Q: What surface of the target does this binder cover?

A: The target is the twitching motility protein PilT from Christensenellaceae, possibly just one domain of it. The binder, an 87-residue helical minibinder, covers a largely nonpolar patch formed by a helix and the neighboring loops and strands, with charged residues at the rim. All structures and binding effects here are computed, not measured.

Q: I have the target sequence as: MIQLIYAKKGSGKTKRLIDLANAELNSTKGDVVFIDDDKRYMYDVAHQARFVDVKDFGIDSGDALYGMLCGMVSQNYDIEAVFIDAFLKIVKLDVEELKELIGKIEALSEKNGFKAVIIISADPAQAPDFLKQYII

And the starting binder as: MNTVLFYAILFLIYFLYLDIERAINRSRGGSSAAAAPLRGAVRFRARRAQRRYRRRLRRAPDESPEELEAIAREAEEERDELKAELS

Structure prediction before any mutation:
């Protein structure tokens, strides 16, 4: 399952994402992963979550991010939710270029039984049609 | 393709050995002080194993899926052995 927090910069998206991640940890015994492009918010996310700073691993493309997600959800981890901040900055794509990548993440999420909550920092009035079904 | 597989194995190794830390933390709640050296030894071996598999991954050619599969299998087996020592 994919959910998008789709709004312009400065709208409180990261706080909303962190609040959702911490709420998920209170309601589940499975693993929660929080992915960001720096460590600014590492201490705002509960310690039980697995915080990943993509700069520590050189992740700078859609293929690299997708590979990371595949590795994380392999058989030995009970991941129930993945929260991704700064998505466009990490994958270095425009919103119009996301169709294939979002489709791959959705398929992975359905196969492995997790949800992906993703921040997109862009104008929701101009969201591509293929993304609108995921916006929360 | 090769990028996807490389990062998949890298994060499989990373998360396998994070699981050791969680197992160690769970074992503290019911353990005596006599078990603390065992937990330390397991943690040291896990970190050493993780560094070894990451180094081996960096050396593997991108077109060698057999070596990548071997790295993943061996890392998983060694993780399971280390976890068993905590039970």
């Amino acid at each position: 399952m994919i959910q998008l927090i789709y709004a312009k910069k400065g709208s409180g998206k990261t706080k909303r994402l962190i609040d959702l991640a911490n709420a998920e940890l209170n309601s589940t015994k499975g693993d929660v992963v929080f992915i960001d492009d720096d460590k600014r918010y590492m201490y705002d996310v509960a310690h039980q979550a697995r915080f990943v700073d993509v700069k520590d691993f050189g992740i700078d493309s859609g293929d690299a991010l997708y590979g990371m997600l595949c590795g994380m959800v392999s058989q030995n981890y009970d991941i129930e939710a993945v929260f991704i901040d700064a998505f466009l900055k990490i994958v270095k794509l425009d919103v119009e270029e996301l169709k294939e990548l979002i489709g791959k993440i959705e398929a992975l999420s359905e196969k492995n039984g997790f949800k992906a909550v993703i921040i997109i920092s862009a104008d929701p009035a101009q969201a591509p049609d293929f993304l609108k079904q995921y916006i929360i | 393709m090769n990028t996807v597989l490389f990062y998949a194995i890298l994060f499989l190794i990373y998360f396998l050995y994070l699981d050791i830390e969680r197992a160690i933390n769970r074992s503290r709640g019911g353990s005596s002080a006599a078990a603390a050296p065992l937990r330390g030894a397991v943690r040291f071996r896990a970190r050493r194993a993780q560094r070894r598999y990451r180094r081996r991954l960096r050396r593997a050619p991108d077109e060698s899926p057999e070596e990548l599969e071997a790295i993943a299998r061996e890392a998983e087996e060694e993780r399971d052995e280390l976890k068993a020592e905590l039970s």

How do they meet?

A: Through the binder's first helix. Its Thr3, Val4, Tyr7 and Ala8 lie along the target between Phe57 and Gly67, its Phe11 sits mid-patch, and its Phe15, Leu18 and Arg22 gather around target Arg50. Binder Arg22 also forms a salt bridge with target Asp31.

Q: True or false: the F11N mutant binds less tightly than the starting design, our first baseline.

A: True, it is predicted to bind far less tightly. Binder Phe11 nestles among target Val52, Phe57, Ile59, Met68, Gly71 and Met72. With asparagine there, no reliable bound arrangement emerges. A small polar amide probably cannot replace a ring in this greasy hollow. The baseline stays.

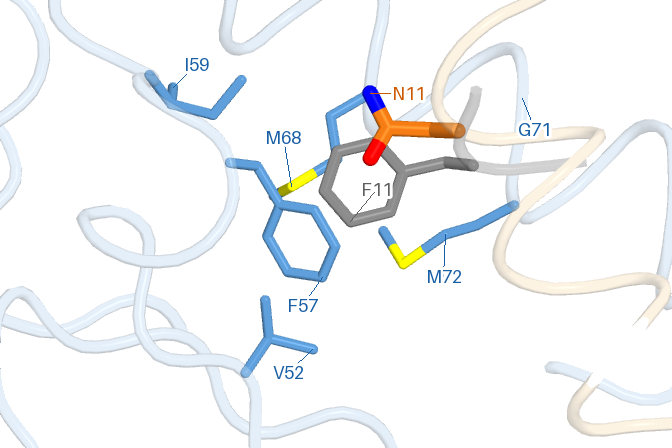
F11N is shown with target Val52, Phe57, Ile59, Met68, Gly71 and Met72, with the old side chain gray, the new one orange and target residues blue. Each close-up shows one of several predicted models, with close polar atoms joined by dashes; only those that persist from model to model count as bonds in the text.

Q: Can you tell me whether Y14F+F15Q+L18Q damages the interface?

A: Yes, predicted binding suffers, so the mutant is dropped. Binder position 14 still rests against target Phe57. Both glutamines hydrogen-bond to target Arg50, but position 15 gives up target Val33 and Tyr77, and binder Leu16 loses its backbone hydrogen bond to that tyrosine. The new polar bonds seem not to repay the lost contacts, though no substitution is tested alone.

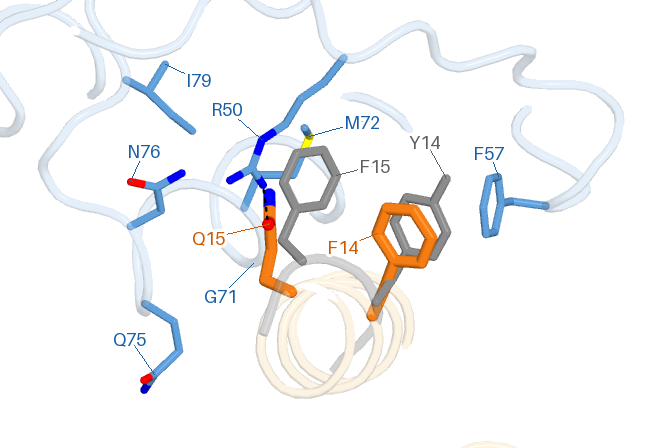
F15Q and Y14F are shown with target residues including Arg50, Phe57 and Met72.

Q: If F11I+F15G+D19V were made, would binding suffer?

A: Yes, it is predicted to suffer badly, and the baseline stands. The binder loses the rings of Phe11 and Phe15, both against target Met72, along with Asp19, which touches target Tyr77. The mutant has no convincing placement. Lost aromatic bulk is a plausible cause, and glycine may also loosen the helix.

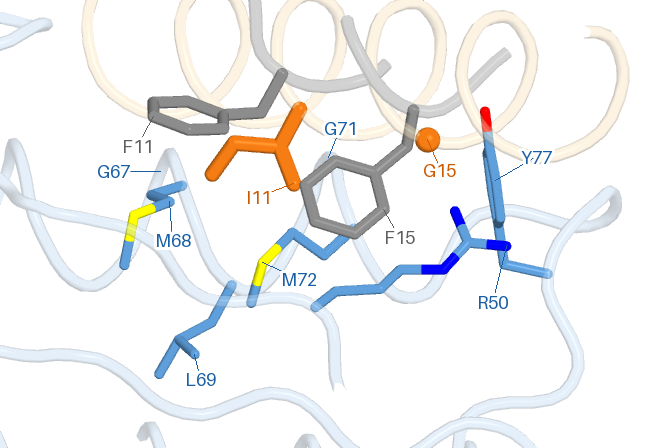
F11I and F15G are overlaid on the earlier design's pose, near target Arg50, Met68, Met72 and Tyr77.

Q: Does Y7V+A8L+D19V bind more tightly than the baseline?

A: No, far less tightly by prediction, so it is set aside. Binder Tyr7 hydrogen-bonds to the backbone of target Phe57 and Gly58, Ala8 makes a backbone hydrogen bond with target Gly67, and Asp19 meets target Tyr77. The mutant's contacts are too uncertain to read. Valine lacks tyrosine's reach and hydroxyl, and leucine may crowd the close approach at position 8.

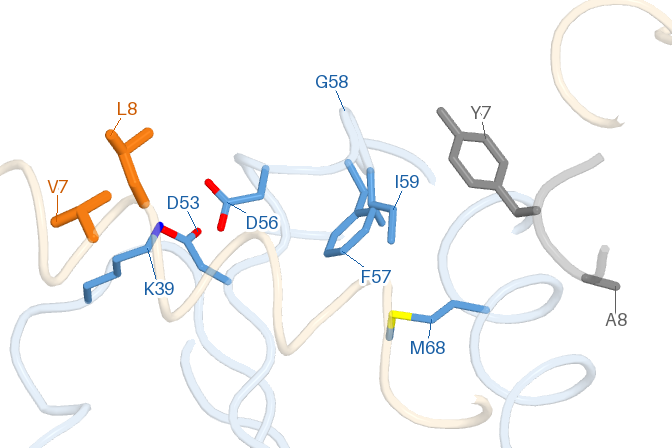
Y7V and A8L are overlaid on the earlier design's pose, near target Phe57, Gly58, Ile59 and Met68.

Q: Would L12F count as an affinity-maturing change?

A: Yes, predicted affinity improves. Binder Leu12 only grazes target Gly71 and Ser74, whereas phenylalanine settles against both and against Gln75. The broader ring probably covers surface that leucine leaves open, outweighing the loss of backbone hydrogen bonds from binder Phe15 and Leu16 to target Tyr77. This becomes the baseline.

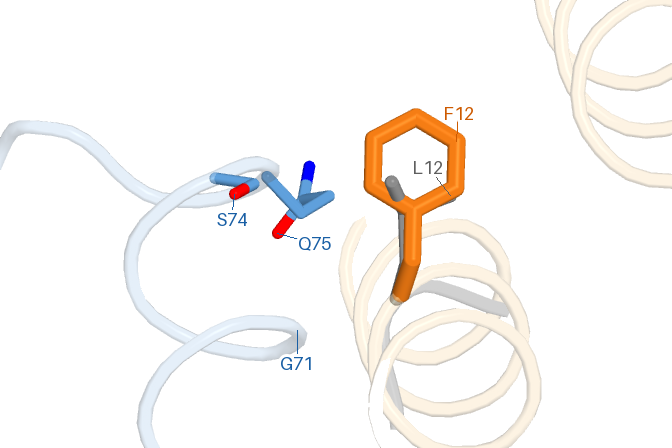
L12F is shown with target Gly71, Ser74 and Gln75.

Q: A41R+E74A+E81R: good idea or bad idea for binding?

A: Bad idea; predicted binding drops sharply, and the baseline is unchanged. These positions in the binder's second and third helices have no lasting target contact, yet the mutant cannot be placed with confidence. The contacts do not explain why.

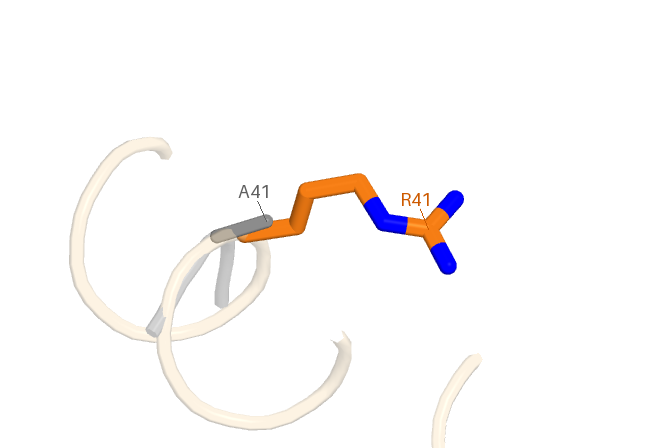
A41R is overlaid on the earlier design's pose, with no target residue close enough to draw.

Q: True or false: F12L+E76R+R79I binds less tightly than the baseline.

A: True, far less tightly in the prediction, so it is not kept. It removes the binder's ring from target Gly71, Ser74 and Gln75. In the third helix, binder Glu76 has no steady partner on the target, and Arg79 just brushes target Gln75. No dependable complex results. Since the starting design docks with Leu12, the other substitutions probably contribute.

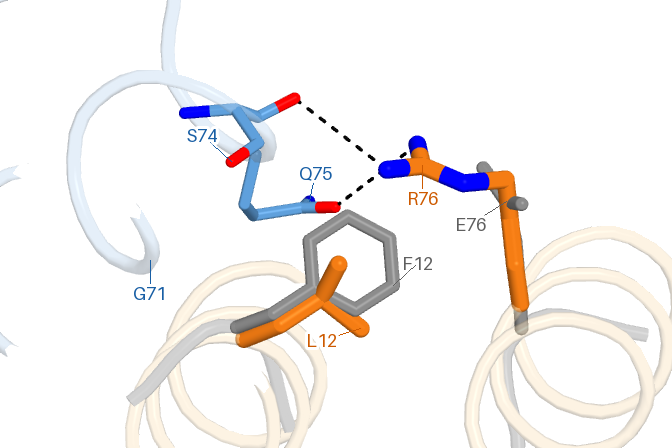
F12L and E76R are shown with target Gly71, Ser74 and Gln75.

Q: Can you tell whether Y7N+L10K+Y14I harms the interface?

A: Yes, binding is expected to suffer, and the baseline holds. Binder Asn7 still touches target Ala64 and Gly67, but loses Ile59 and the hydrogen bonds to the Phe57 and Gly58 backbone. Binder Lys10 gains a hydrogen bond to the backbone of target Phe57, and Ile14 stays against that residue. Elsewhere, binder Phe11 picks up target Met72 while Phe12 leaves target Gly71. The gains may simply not replace the tyrosine's long reach.

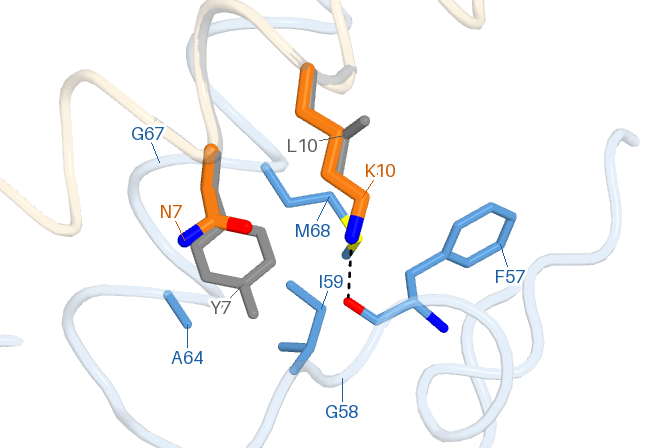
Y7N and L10K are shown with target residues including Phe57, Gly58, Ile59 and Ala64.

Q: If V4S+F11L+F15Y were made, would binding suffer?

A: Yes, computed binding falls steeply, and the mutant is discarded. In the baseline, binder Val4 leans on target Asp63 and Tyr66, Phe11 fills the central hollow, and Phe15 meets target Val33, Arg50, Met72 and Gln75. The mutant finds no trustworthy fit. Less bulk at 11 and added hydroxyls at 4 and 15 could each disturb nonpolar packing.

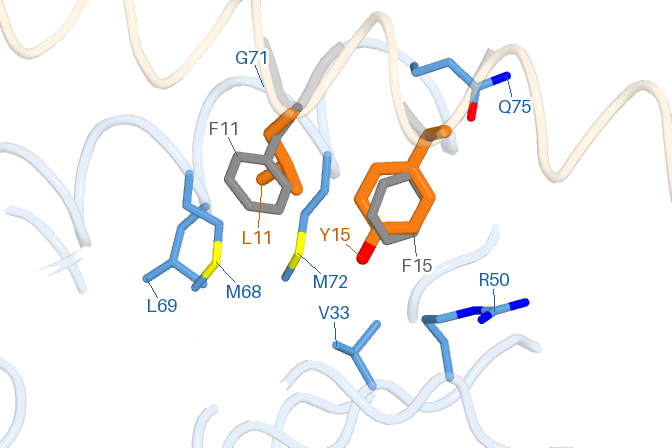
F11L and F15Y are overlaid on the earlier design's pose, near target Val33, Arg50, Met68 and Met72.

Q: Does I13Y+E21Q+S27R bind more tightly than the baseline?

A: No, it is modelled as much weaker and goes no further. These residues lie in the binder's first helix without consistently touching the target, so contacts do not account for the mutant's lack of a clear binding mode.

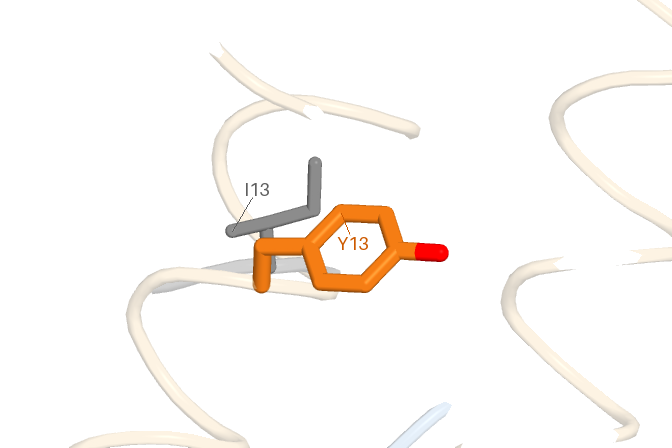
I13Y is shown with no target residue close enough to draw.

Q: Would Q50A be considered affinity-maturing?

A: No, it erodes predicted affinity, so binder Gln50 stays. Neither glutamine nor alanine at this second-helix position makes steady contact with the target, leaving the loss unexplained.

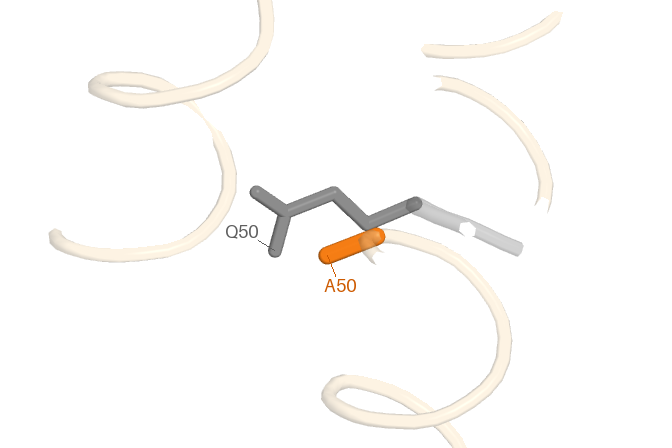
Q50A is shown with no target residue near enough to include.

Q: What about T3F+A8S+L18Y, good or bad for binding?

A: Bad; predicted binding drops a long way, and the baseline remains. Binder Thr3 sits against target Asp63 and Ala64, Ala8 against target Gly67, and Leu18 against target Arg50. The mutant's position on the target is unresolved. Rings may be too bulky at the edges, or serine too polar for the snug spot at 8.

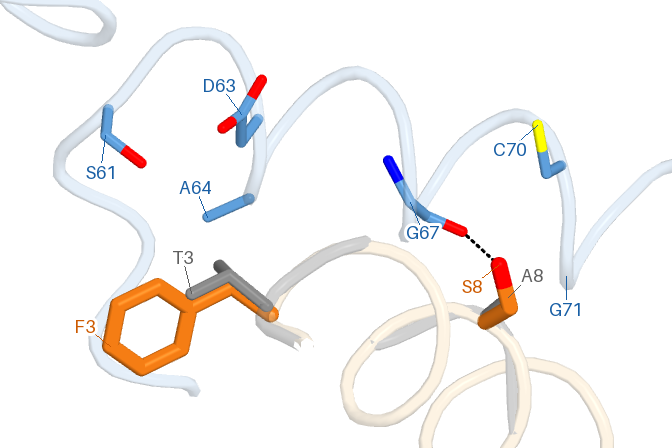
A8S and T3F are shown with target residues including Asp63, Ala64 and Gly67.

Q: True or false: F6Y+A33R+E76R binds less tightly than the baseline.

A: False; it is predicted to bind more tightly and becomes the baseline. These positions, one in each binder helix, have no stable target contact before or after. Binder Leu10 now rests more firmly on target Phe57. That suggests an indirect effect, which cannot be assigned to any one substitution.

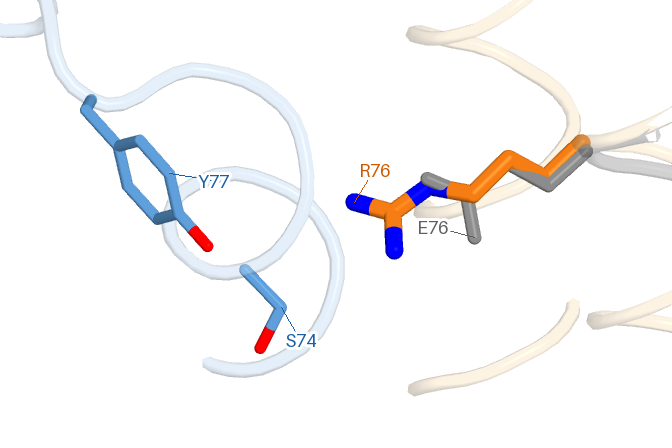
E76R is shown with target Ser74 and Tyr77.

Q: Could you tell me whether A36R+F44R+P61R damages the interface?

A: No, it likely benefits binding, according to the prediction, and is carried forward as the baseline. Binder positions 36 and 44 in the second helix and 61 in a loop have no regular target contact either way. Binder Tyr7 even loses its hydrogen bond to the backbone of target Phe57, so the contacts offer no reason for the gain.

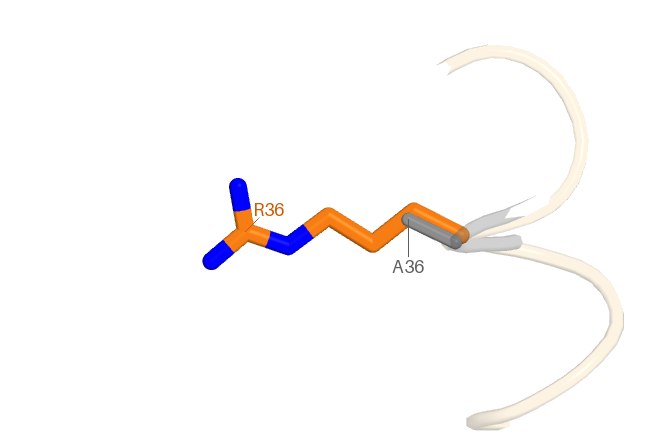
A36R is shown with no target residue close enough to draw.

Q: If F11Y were made, would binding suffer?

A: Yes, predicted binding suffers greatly, so binder Phe11 stays. Tyrosine still touches target Phe57, Ile59 and Met68 and adds a hydrogen bond to the Phe57 backbone, but loses Gly71. Binder Thr3 also leaves target Ala64, and Tyr7 loses target Ile59 and its bond to the Gly58 backbone. Accommodating the hydroxyl apparently shifts the helix at its neighbors' expense.

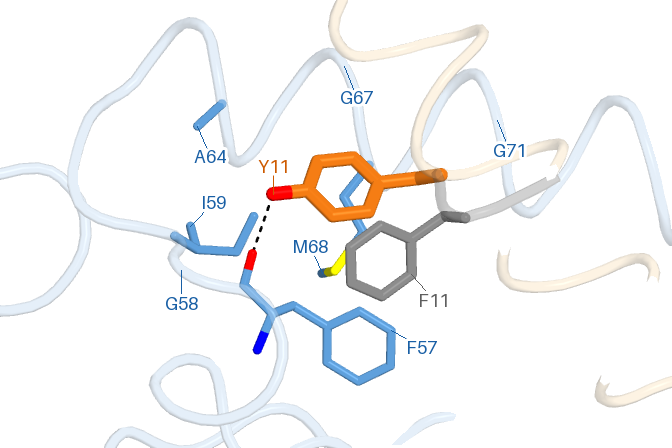
F11Y is shown with target residues including Phe57, Gly58, Ile59, Met68 and Gly71.

Q: Does F12L+A60S+R79I bind more tightly than the baseline?

A: No, it is computed to bind less tightly and is not adopted. Binder Phe12 lies against target Ser74 and Gln75, which leucine merely skims. Ile79 loses the arginine's faint touch on target Gln75, and binder position 60 stays out of steady contact. The result fits a preference for a ring at 12, without isolating it.

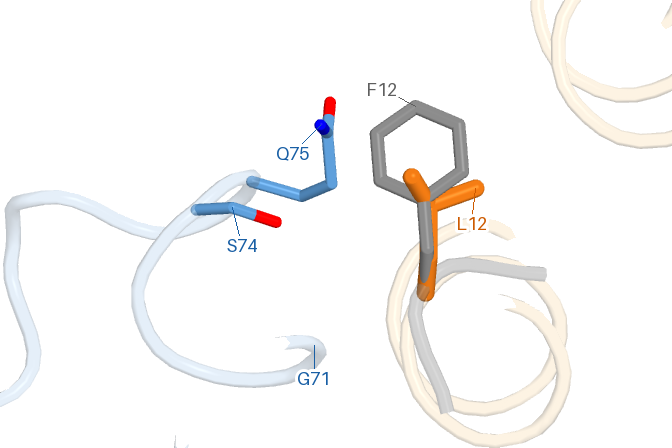
F12L is shown with target Gly71, Ser74 and Gln75.

Q: Which design comes out best overall?

A: The one carrying F6Y+L12F+A33R+A36R+F44R+P61R+E76R. It has a confidently modelled interface and is predicted to bind far better than the start. Its sequence is: MNTVLYYAILFFIYFLYLDIERAINRSRGGSSRAARPLRGAVRRRARRAQRRYRRRLRRARDESPEELEAIAREAREERDELKAELS

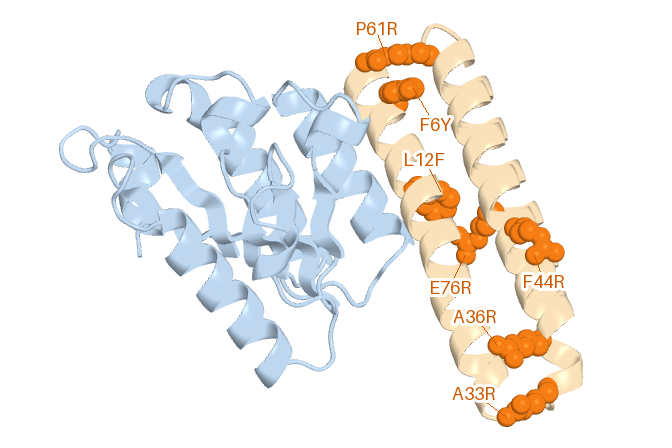
The whole final complex is shown with the target pale blue, the binder pale orange and side chains that differ from the start as orange spheres.

Q: So what does this target want from a binder?

A: The predictions favor a helix with an aromatic, mostly nonpolar face. The clearest evidence is for phenylalanine at binder position 11, among target Phe57, Ile59, Met68 and Gly71, and at 12, against target Ser74 and Gln75. Combined substitutions suggest, less firmly, keeping binder Tyr7 to reach the backbone of target Gly58, a small Ala8 against target Gly67, and Phe15 against target Arg50 and Met72. Around that core, the best design keeps Thr3 and Val4 by target Asp63, Leu10 and Tyr14 on target Phe57, Leu16 on target Gln75, Leu18 on target Arg50, and Arg22 paired with target Asp31.

The predictions disfavor polar groups at binder position 11, even an added hydroxyl, and mutants that trade close packing for new hydrogen bonds. Away from the interface, some arginine-containing combinations help and others hurt badly, so they give no general support for adding positive charge.